Substitutions in a minibinder against the bacterial toxin HicA

Target, HicA: MSARKHRHTLETIFAHPVSTNLDWKAVEHLVEYLGFEIEITKNNHAKIKAEDGSEVVVILPHHGSAIQSKDEVMKLRHFLEAQGIAPDSFEK

Starting binder: MSEMERKIREAAARIIRMYSDPRARRLVRELAEEFIEENRHVKLPLRIKVRIFEKMAEKAIAALQ

A model of the two together, with the target as the first chain:
Amino acid sequence: MSARKHRHTLETIFAHPVSTNLDWKAVEHLVEYLGFEIEITKNNHAKIKAEDGSEVVVILPHHGSAIQSKDEVMKLRHFLEAQGIAPDSFEK
Amino acid sequence: MSEMERKIREAAARIIRMYSDPRARRLVRELAEEFIEENRHVKLPLRIKVRIFEKMAEKAIAALQ
């Protein structure tokens, strides 16, 4: 069940052209599933941290639930790539 | 036995040693075998698979309490 949703979220993060409609709730669930730590600050930033000490800070949407910034999507994509994660990670 | 299977069973053993409750120990063993079967085809890095299992096991044990 969750693997299909996580694959979809990864496909959106890695989409070409870069998505401007990436649901943060889906990203949060994916990141937590993958075992990363999330800390959300009062300035509406999400710090995502891997076990190896790598981290990324993503600016969360002020309105709605979707990340609409191409720069923020690319930051998340690069973090996942550095961790060895790609859309085909959940492929059968 | 694949490297993934070995690493997941090693993680399970580490977790089991932290608990004396036989129900928790059985739960972790069962989760390990289920995780191995369900994730045989998943292409995630091995370190990430182990971390996913560890978090899943921790949550499952917490739910027993």

All structures and binding effects here are computed predictions, not measurements.

1. The first variant changes binder valine 42 to leucine and isoleucine 52 to serine. Val42, in the loop, grazes target Ser89 and Phe90; Ile52, in helix 3, rests against target Tyr33 and Leu34. The model expects binding to rise, and both substitutions are kept. Leu42 settles against Phe90, while Ser52 still touches Leu34 and hydrogen-bonds to Tyr33's backbone. Binder Asn39 and Lys43 also gain polar contacts. Either substitution could be responsible.

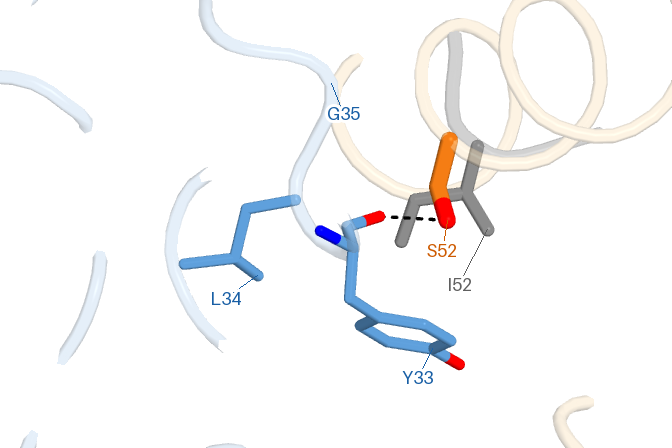
Isoleucine 52 to serine beside target Tyr33 and Leu34, with the old side chain gray, the new orange and target residues blue. Only one of the repeated predictions is pictured each time, with dashes for its possible hydrogen bonds; a bond that most other predictions lack is treated as absent in the text.

2. Leucine 42 goes to serine and lysine 49 to tyrosine. Leu42 touches target Phe90; Lys49, in helix 3, has no lasting contact. This variant is predicted to bind more avidly than the best design so far and replaces it. Ser42 only brushes the target, Tyr49 stays clear, and binder Lys43 loses a salt bridge to target Asp88. Binder His41 shifts from target Lys92 to Glu91, but the contacts don't explain the gain.

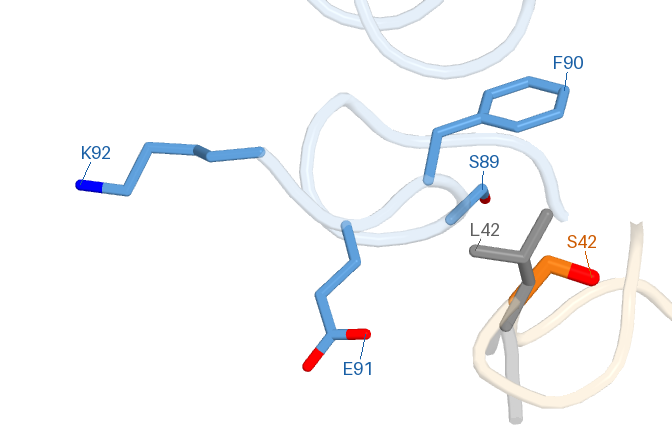
Leucine 42 to serine near target Ser89 and Phe90.

3. Alanine 24 and histidine 41 both change to lysine. Ala24, in helix 2, is off the interface; loop residue His41 touches target Glu91. Predicted association is about unchanged, so neither is kept. Lys41 touches Glu91 without forming a salt bridge, perhaps explaining why its charge adds little.

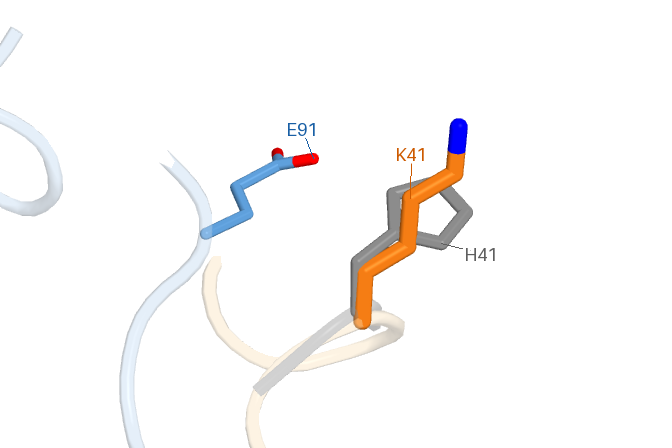
Histidine 41 to lysine beside target Glu91.

4. Serine 42 goes to glutamine, leucine 44 to histidine and isoleucine 48 to valine. Ser42 makes little contact, but loop residue Leu44 touches target Leu34 and Phe90, and Ile48, in helix 3, touches target Leu34 and Phe36. The target is expected to be bound far worse. No reliable complex emerges, plausibly because polar histidine and shorter valine cover this hydrophobic patch poorly.

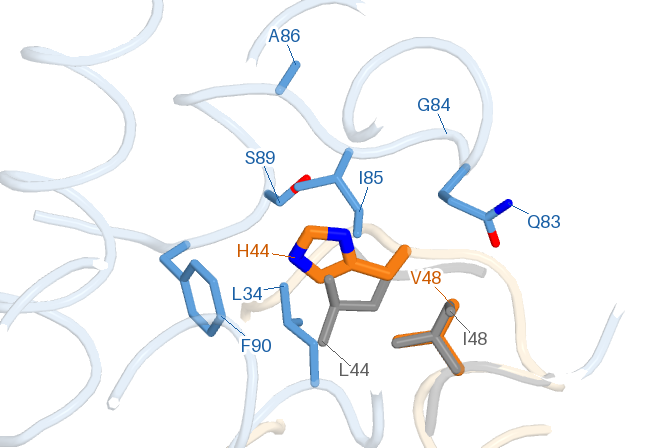
Leucine 44 to histidine and isoleucine 48 to valine, overlaid on the earlier pose near target Leu34 and Phe90.

5. Alanine 24 to lysine and histidine 41 to lysine return, with phenylalanine 53 to leucine in helix 3. Only His41 touches the target, at Glu91. The model expects stronger binding, and all three carry forward. Binder Phe35 and Glu38 now engage target Tyr33, and binder Leu44 reaches target Ser89. Comparison with variant 3 points to Leu53, which has no stable target contact and may instead adjust how the helices pack.

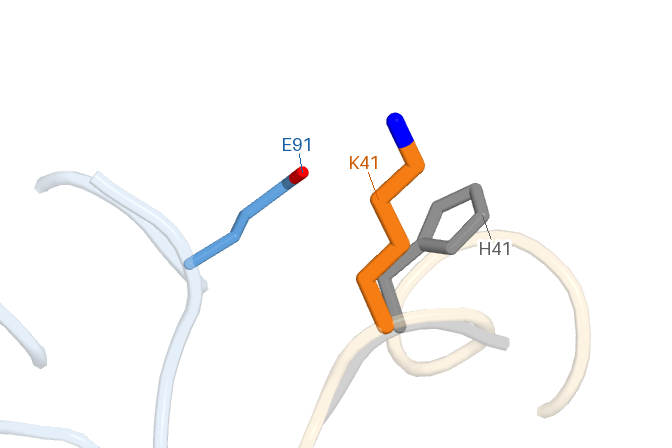
Histidine 41 to lysine next to target Glu91.

6. Alanine 13 goes to isoleucine, glutamate 38 to glutamine and serine 52 to isoleucine. Ala13, in helix 1, is off the interface; Glu38, in helix 2, and Ser52 both hydrogen-bond to target Tyr33. This variant is expected to bind far less avidly. Ile13 stays clear, but both bonds disappear, as does binder Phe35's contact, suggesting a disturbed fit around Tyr33.

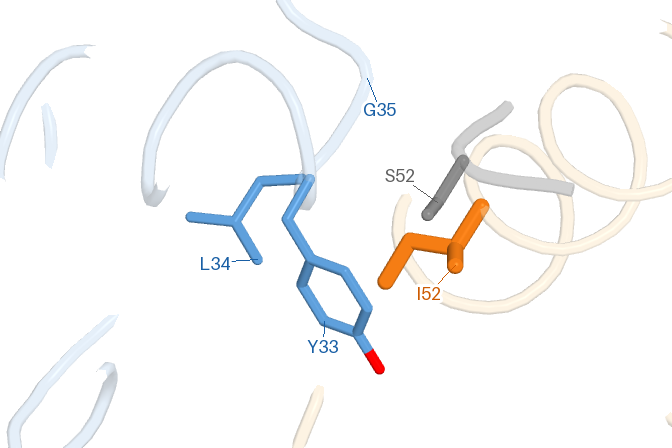
Serine 52 to isoleucine beside target Tyr33 and Leu34.

7. Lysine 43 changes to tyrosine and lysine 55 to leucine. Loop residue Lys43 pairs backbones with target Ser89; Lys55, in helix 3, touches target Gly35 and salt-bridges Glu37. Modelled association weakens sharply, with no dependable binding pose. Leucine cannot pair with Glu37, a plausible cause, though the tyrosine may also contribute.

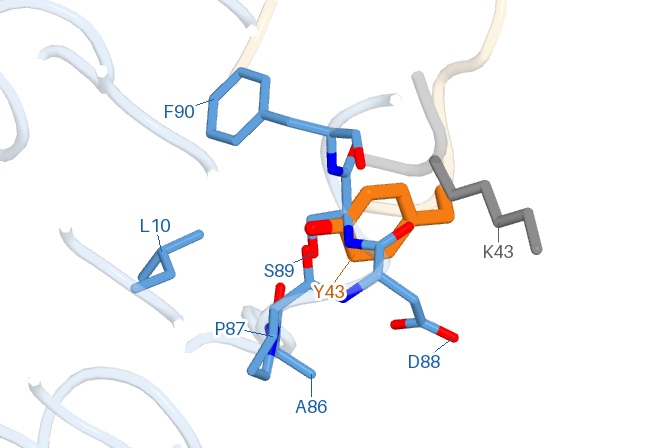
Lysine 43 to tyrosine, overlaid on the earlier pose near target Asp88 and Ser89.

8. Asparagine 39 goes to isoleucine and lysine 43 to asparagine. Asn39, in helix 2, hydrogen-bonds to target Tyr33, and Lys43 to target Ser89's backbone. HicA is predicted to be bound far worse. The binder's placement is uncertain, but isoleucine's inability to form a side-chain hydrogen bond may matter.

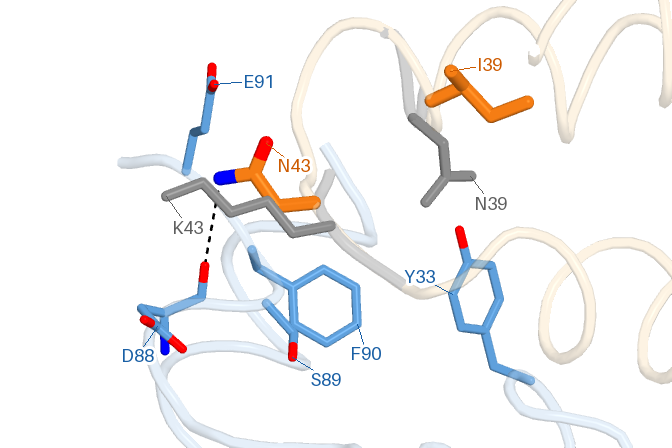
Asparagine 39 to isoleucine and lysine 43 to asparagine near target Tyr33 and Ser89.

9. Glutamate 38 changes to tryptophan and lysine 41 to asparagine. The originals contact target Tyr33 and Glu91, respectively. The model expects binding to fall steeply. Trp38 lies against target Met1, Ser2 and Tyr33, and Asn41 hydrogen-bonds to Glu91. These additions apparently cannot offset losing the Tyr33 hydrogen bond and binder Leu44's contact with target Ser89.

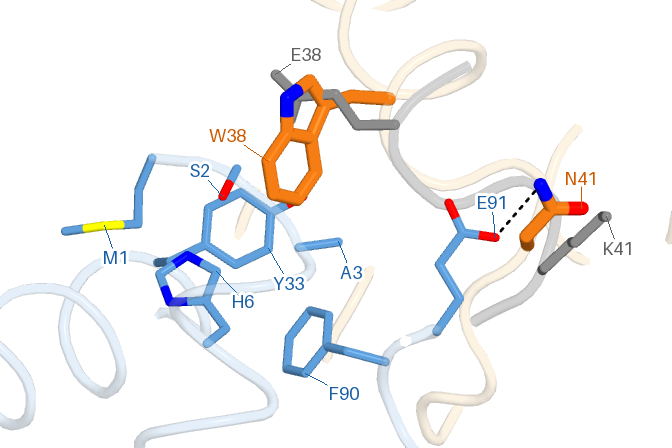
Glutamate 38 to tryptophan and lysine 41 to asparagine near target Met1, Tyr33 and Glu91.

10. Serine 42 goes to valine and serine 52 to methionine. Ser42 skims target Ser89 and Phe90; Ser52 bonds to target Tyr33's backbone. This variant is predicted to bind much less avidly. Val42 meets Phe90 and Met52 covers target Tyr33 and Leu34, but binder positions 38 and 52 lose their hydrogen bonds. Methionine may be too bulky here.

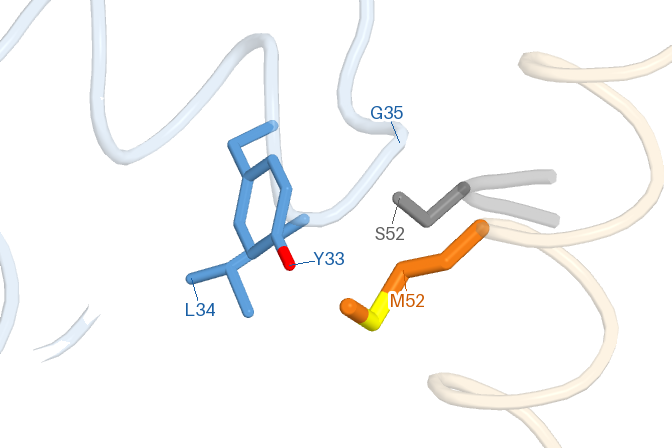
Serine 52 to methionine beside target Tyr33 and Leu34.

11. Lysine 41 changes to valine and serine 52 to arginine. Lys41 touches target Glu91; Ser52 contacts target Tyr33 and Leu34. Predicted association weakens greatly. Val41 still touches Glu91, and Arg52 bonds to Tyr33's backbone and side chain, yet binder Phe35, Glu38 and Asn39 all lose that tyrosine. A large residue at 52 seems to displace helix 2.

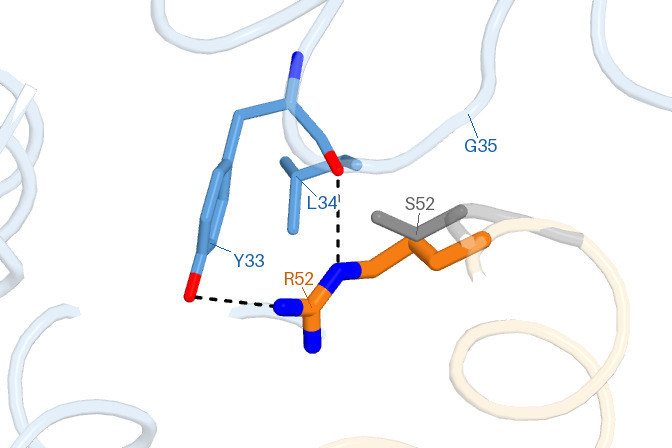
Serine 52 to arginine beside target Tyr33 and Leu34.

12. Serine 42 goes to glutamine, isoleucine 48 to alanine and lysine 55 to tyrosine. Ser42 is peripheral, Ile48 covers target Leu34 and Phe36, and Lys55 pairs with target Glu37. The target is expected to be bound much worse. No convincing pose appears, perhaps because hydrophobic bulk and a salt bridge are removed together.

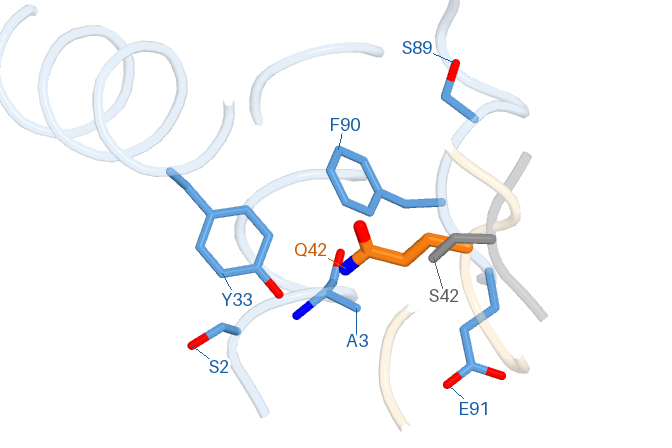
Serine 42 to glutamine, overlaid on the earlier pose near target Ser89 and Phe90.

13. Phenylalanine 35 changes to tyrosine, glutamate 38 to glutamine and arginine 47 to lysine. The first two contact target Tyr33 from helix 2; Arg47, in helix 3, hydrogen-bonds to target Gln83. The model expects binding to hold, and the best design so far stays. Tyr35 and Gln38 preserve the Tyr33 contacts, while Lys47 salt-bridges target Asp52 instead. Similar chemistry appears sufficient.

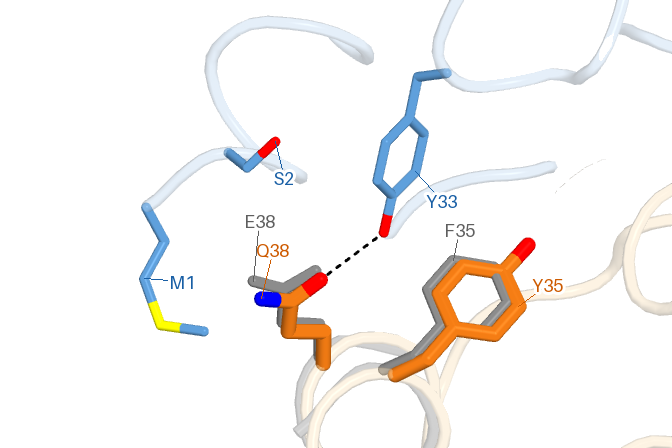
Phenylalanine 35 to tyrosine and glutamate 38 to glutamine around target Tyr33.

14. Proline 45 goes to valine, isoleucine 48 to methionine and serine 52 to isoleucine. Loop residue Pro45 rests on target Gly84; the others both touch target Leu34. This variant is expected to bind far less avidly, and the model cannot place it reliably. A looser loop, altered packing or crowding at 52 could each contribute.

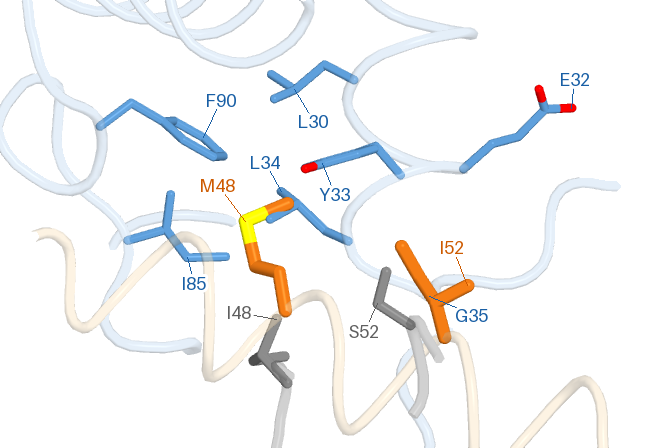
Isoleucine 48 to methionine and serine 52 to isoleucine, overlaid on the earlier pose near target Tyr33 and Leu34.

15. Asparagine 39 changes to isoleucine, arginine 47 to asparagine and isoleucine 48 to valine. Asn39 bonds to target Tyr33, Arg47 to target Gln83, and Ile48 touches target Leu34 and Phe36. Computed association is far weaker, with no trustworthy pose. Ile39 and Val48 each appeared in earlier losses, making both suspects, though neither is tested alone.

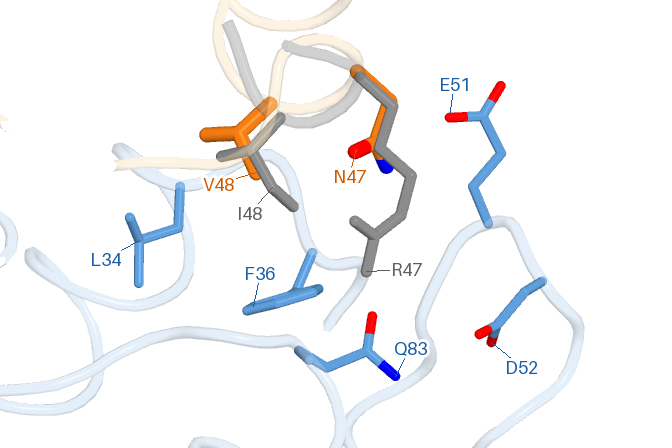
Arginine 47 to asparagine and isoleucine 48 to valine near target Leu34, Phe36 and Gln83.

16. Asparagine 39 goes to aspartate, leucine 44 to glycine and isoleucine 48 to arginine. Asn39 bonds to target Tyr33; the others cover target Leu34, Phe36 and Phe90. HicA is predicted to be bound far worse. No clear pose results, probably because glycine strips packing from the hydrophobic patch while arginine brings charge into it.

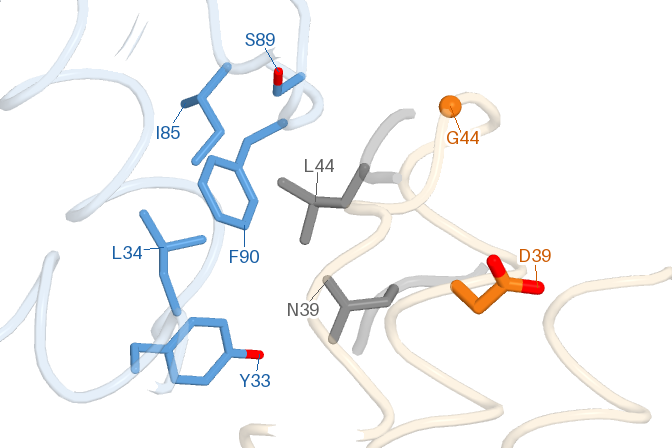
Asparagine 39 to aspartate and leucine 44 to glycine, overlaid on the earlier pose near target Tyr33, Leu34 and Phe90.

17. Arginine 47 changes to glutamate and arginine 51 to methionine. Arg47 bonds to target Gln83; Arg51, a turn further along, touches target Gly35 and salt-bridges Glu37. The model expects a large drop in binding and finds no reliable arrangement. Removing positive charge and adding an acid probably suits this acidic surface poorly.

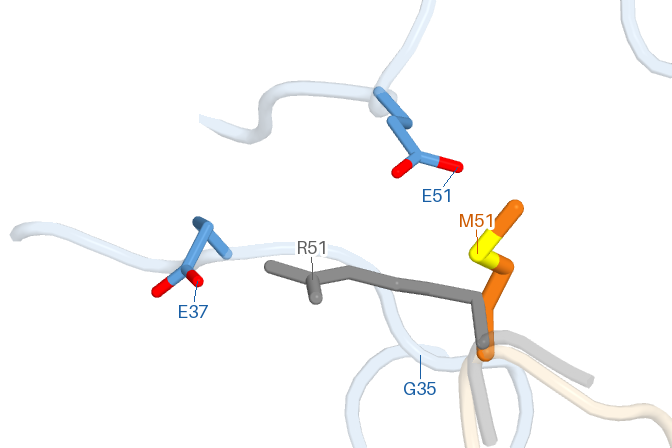
Arginine 51 to methionine, overlaid on the earlier pose near target Gly35, Glu37 and Glu51.

18. Arginine 47 goes to histidine, arginine 51 to valine and lysine 55 to asparagine. Arg47 engages target Gln83; the others salt-bridge target Glu37. This variant is predicted to bind far less avidly. His47 hardly reaches Gln83, Val51 touches target Gly35 and Glu51, and Asn55 bonds to Gly35's backbone. Both salt bridges vanish, again suggesting that positive charge matters.

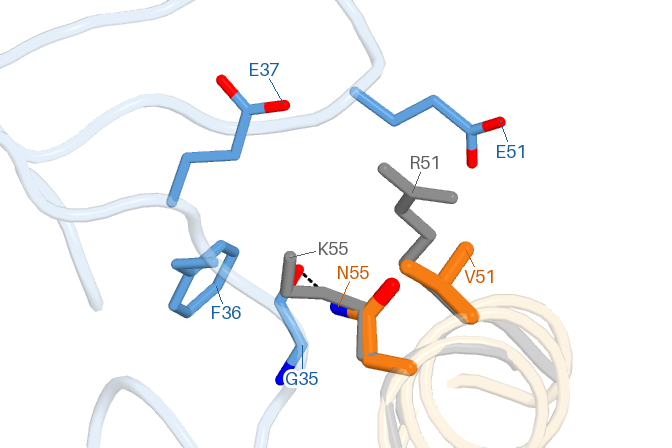
Arginine 51 to valine and lysine 55 to asparagine near target Gly35, Glu37 and Glu51.

The best design overall is variant 5, confidently modelled and predicted to bind far better than the start: MSEMERKIREAAARIIRMYSDPRKRRLVRELAEEFIEENRKSKLPLRIYVRSLEKMAEKAIAALQ

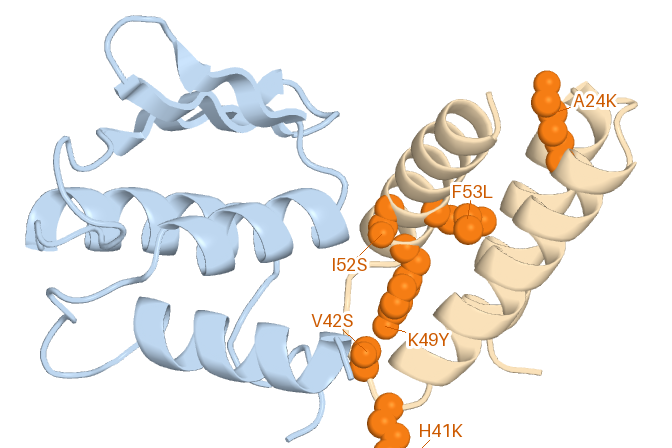
The final complex, with the target pale blue, the binder pale orange and side chains that differ from the start as orange spheres.

The predictions favor hydrophobic binder residues Leu44 and Ile48 over target Leu34, Phe36 and Phe90. Alongside them, binder Pro45 rests on target Gly84, and binder Lys43 pairs backbones with target Ser89. Around target Tyr33, they favor an aromatic at binder position 35, hydrogen-bonding side chains at 38 and 39, and a small serine at 52. Binder helix 3 does best with arginine or lysine at 47, positive charges at 51 and 55 facing target Glu37, and leucine rather than phenylalanine at 53, off the interface.

Because substitutions come in groups, these preferences are inferences. They argue against bulk at 52, smaller or polar residues at 44 and 48, loss of helix 3's positive charges, and trading the hydrogen bonds to target Tyr33 for extra nonpolar contact.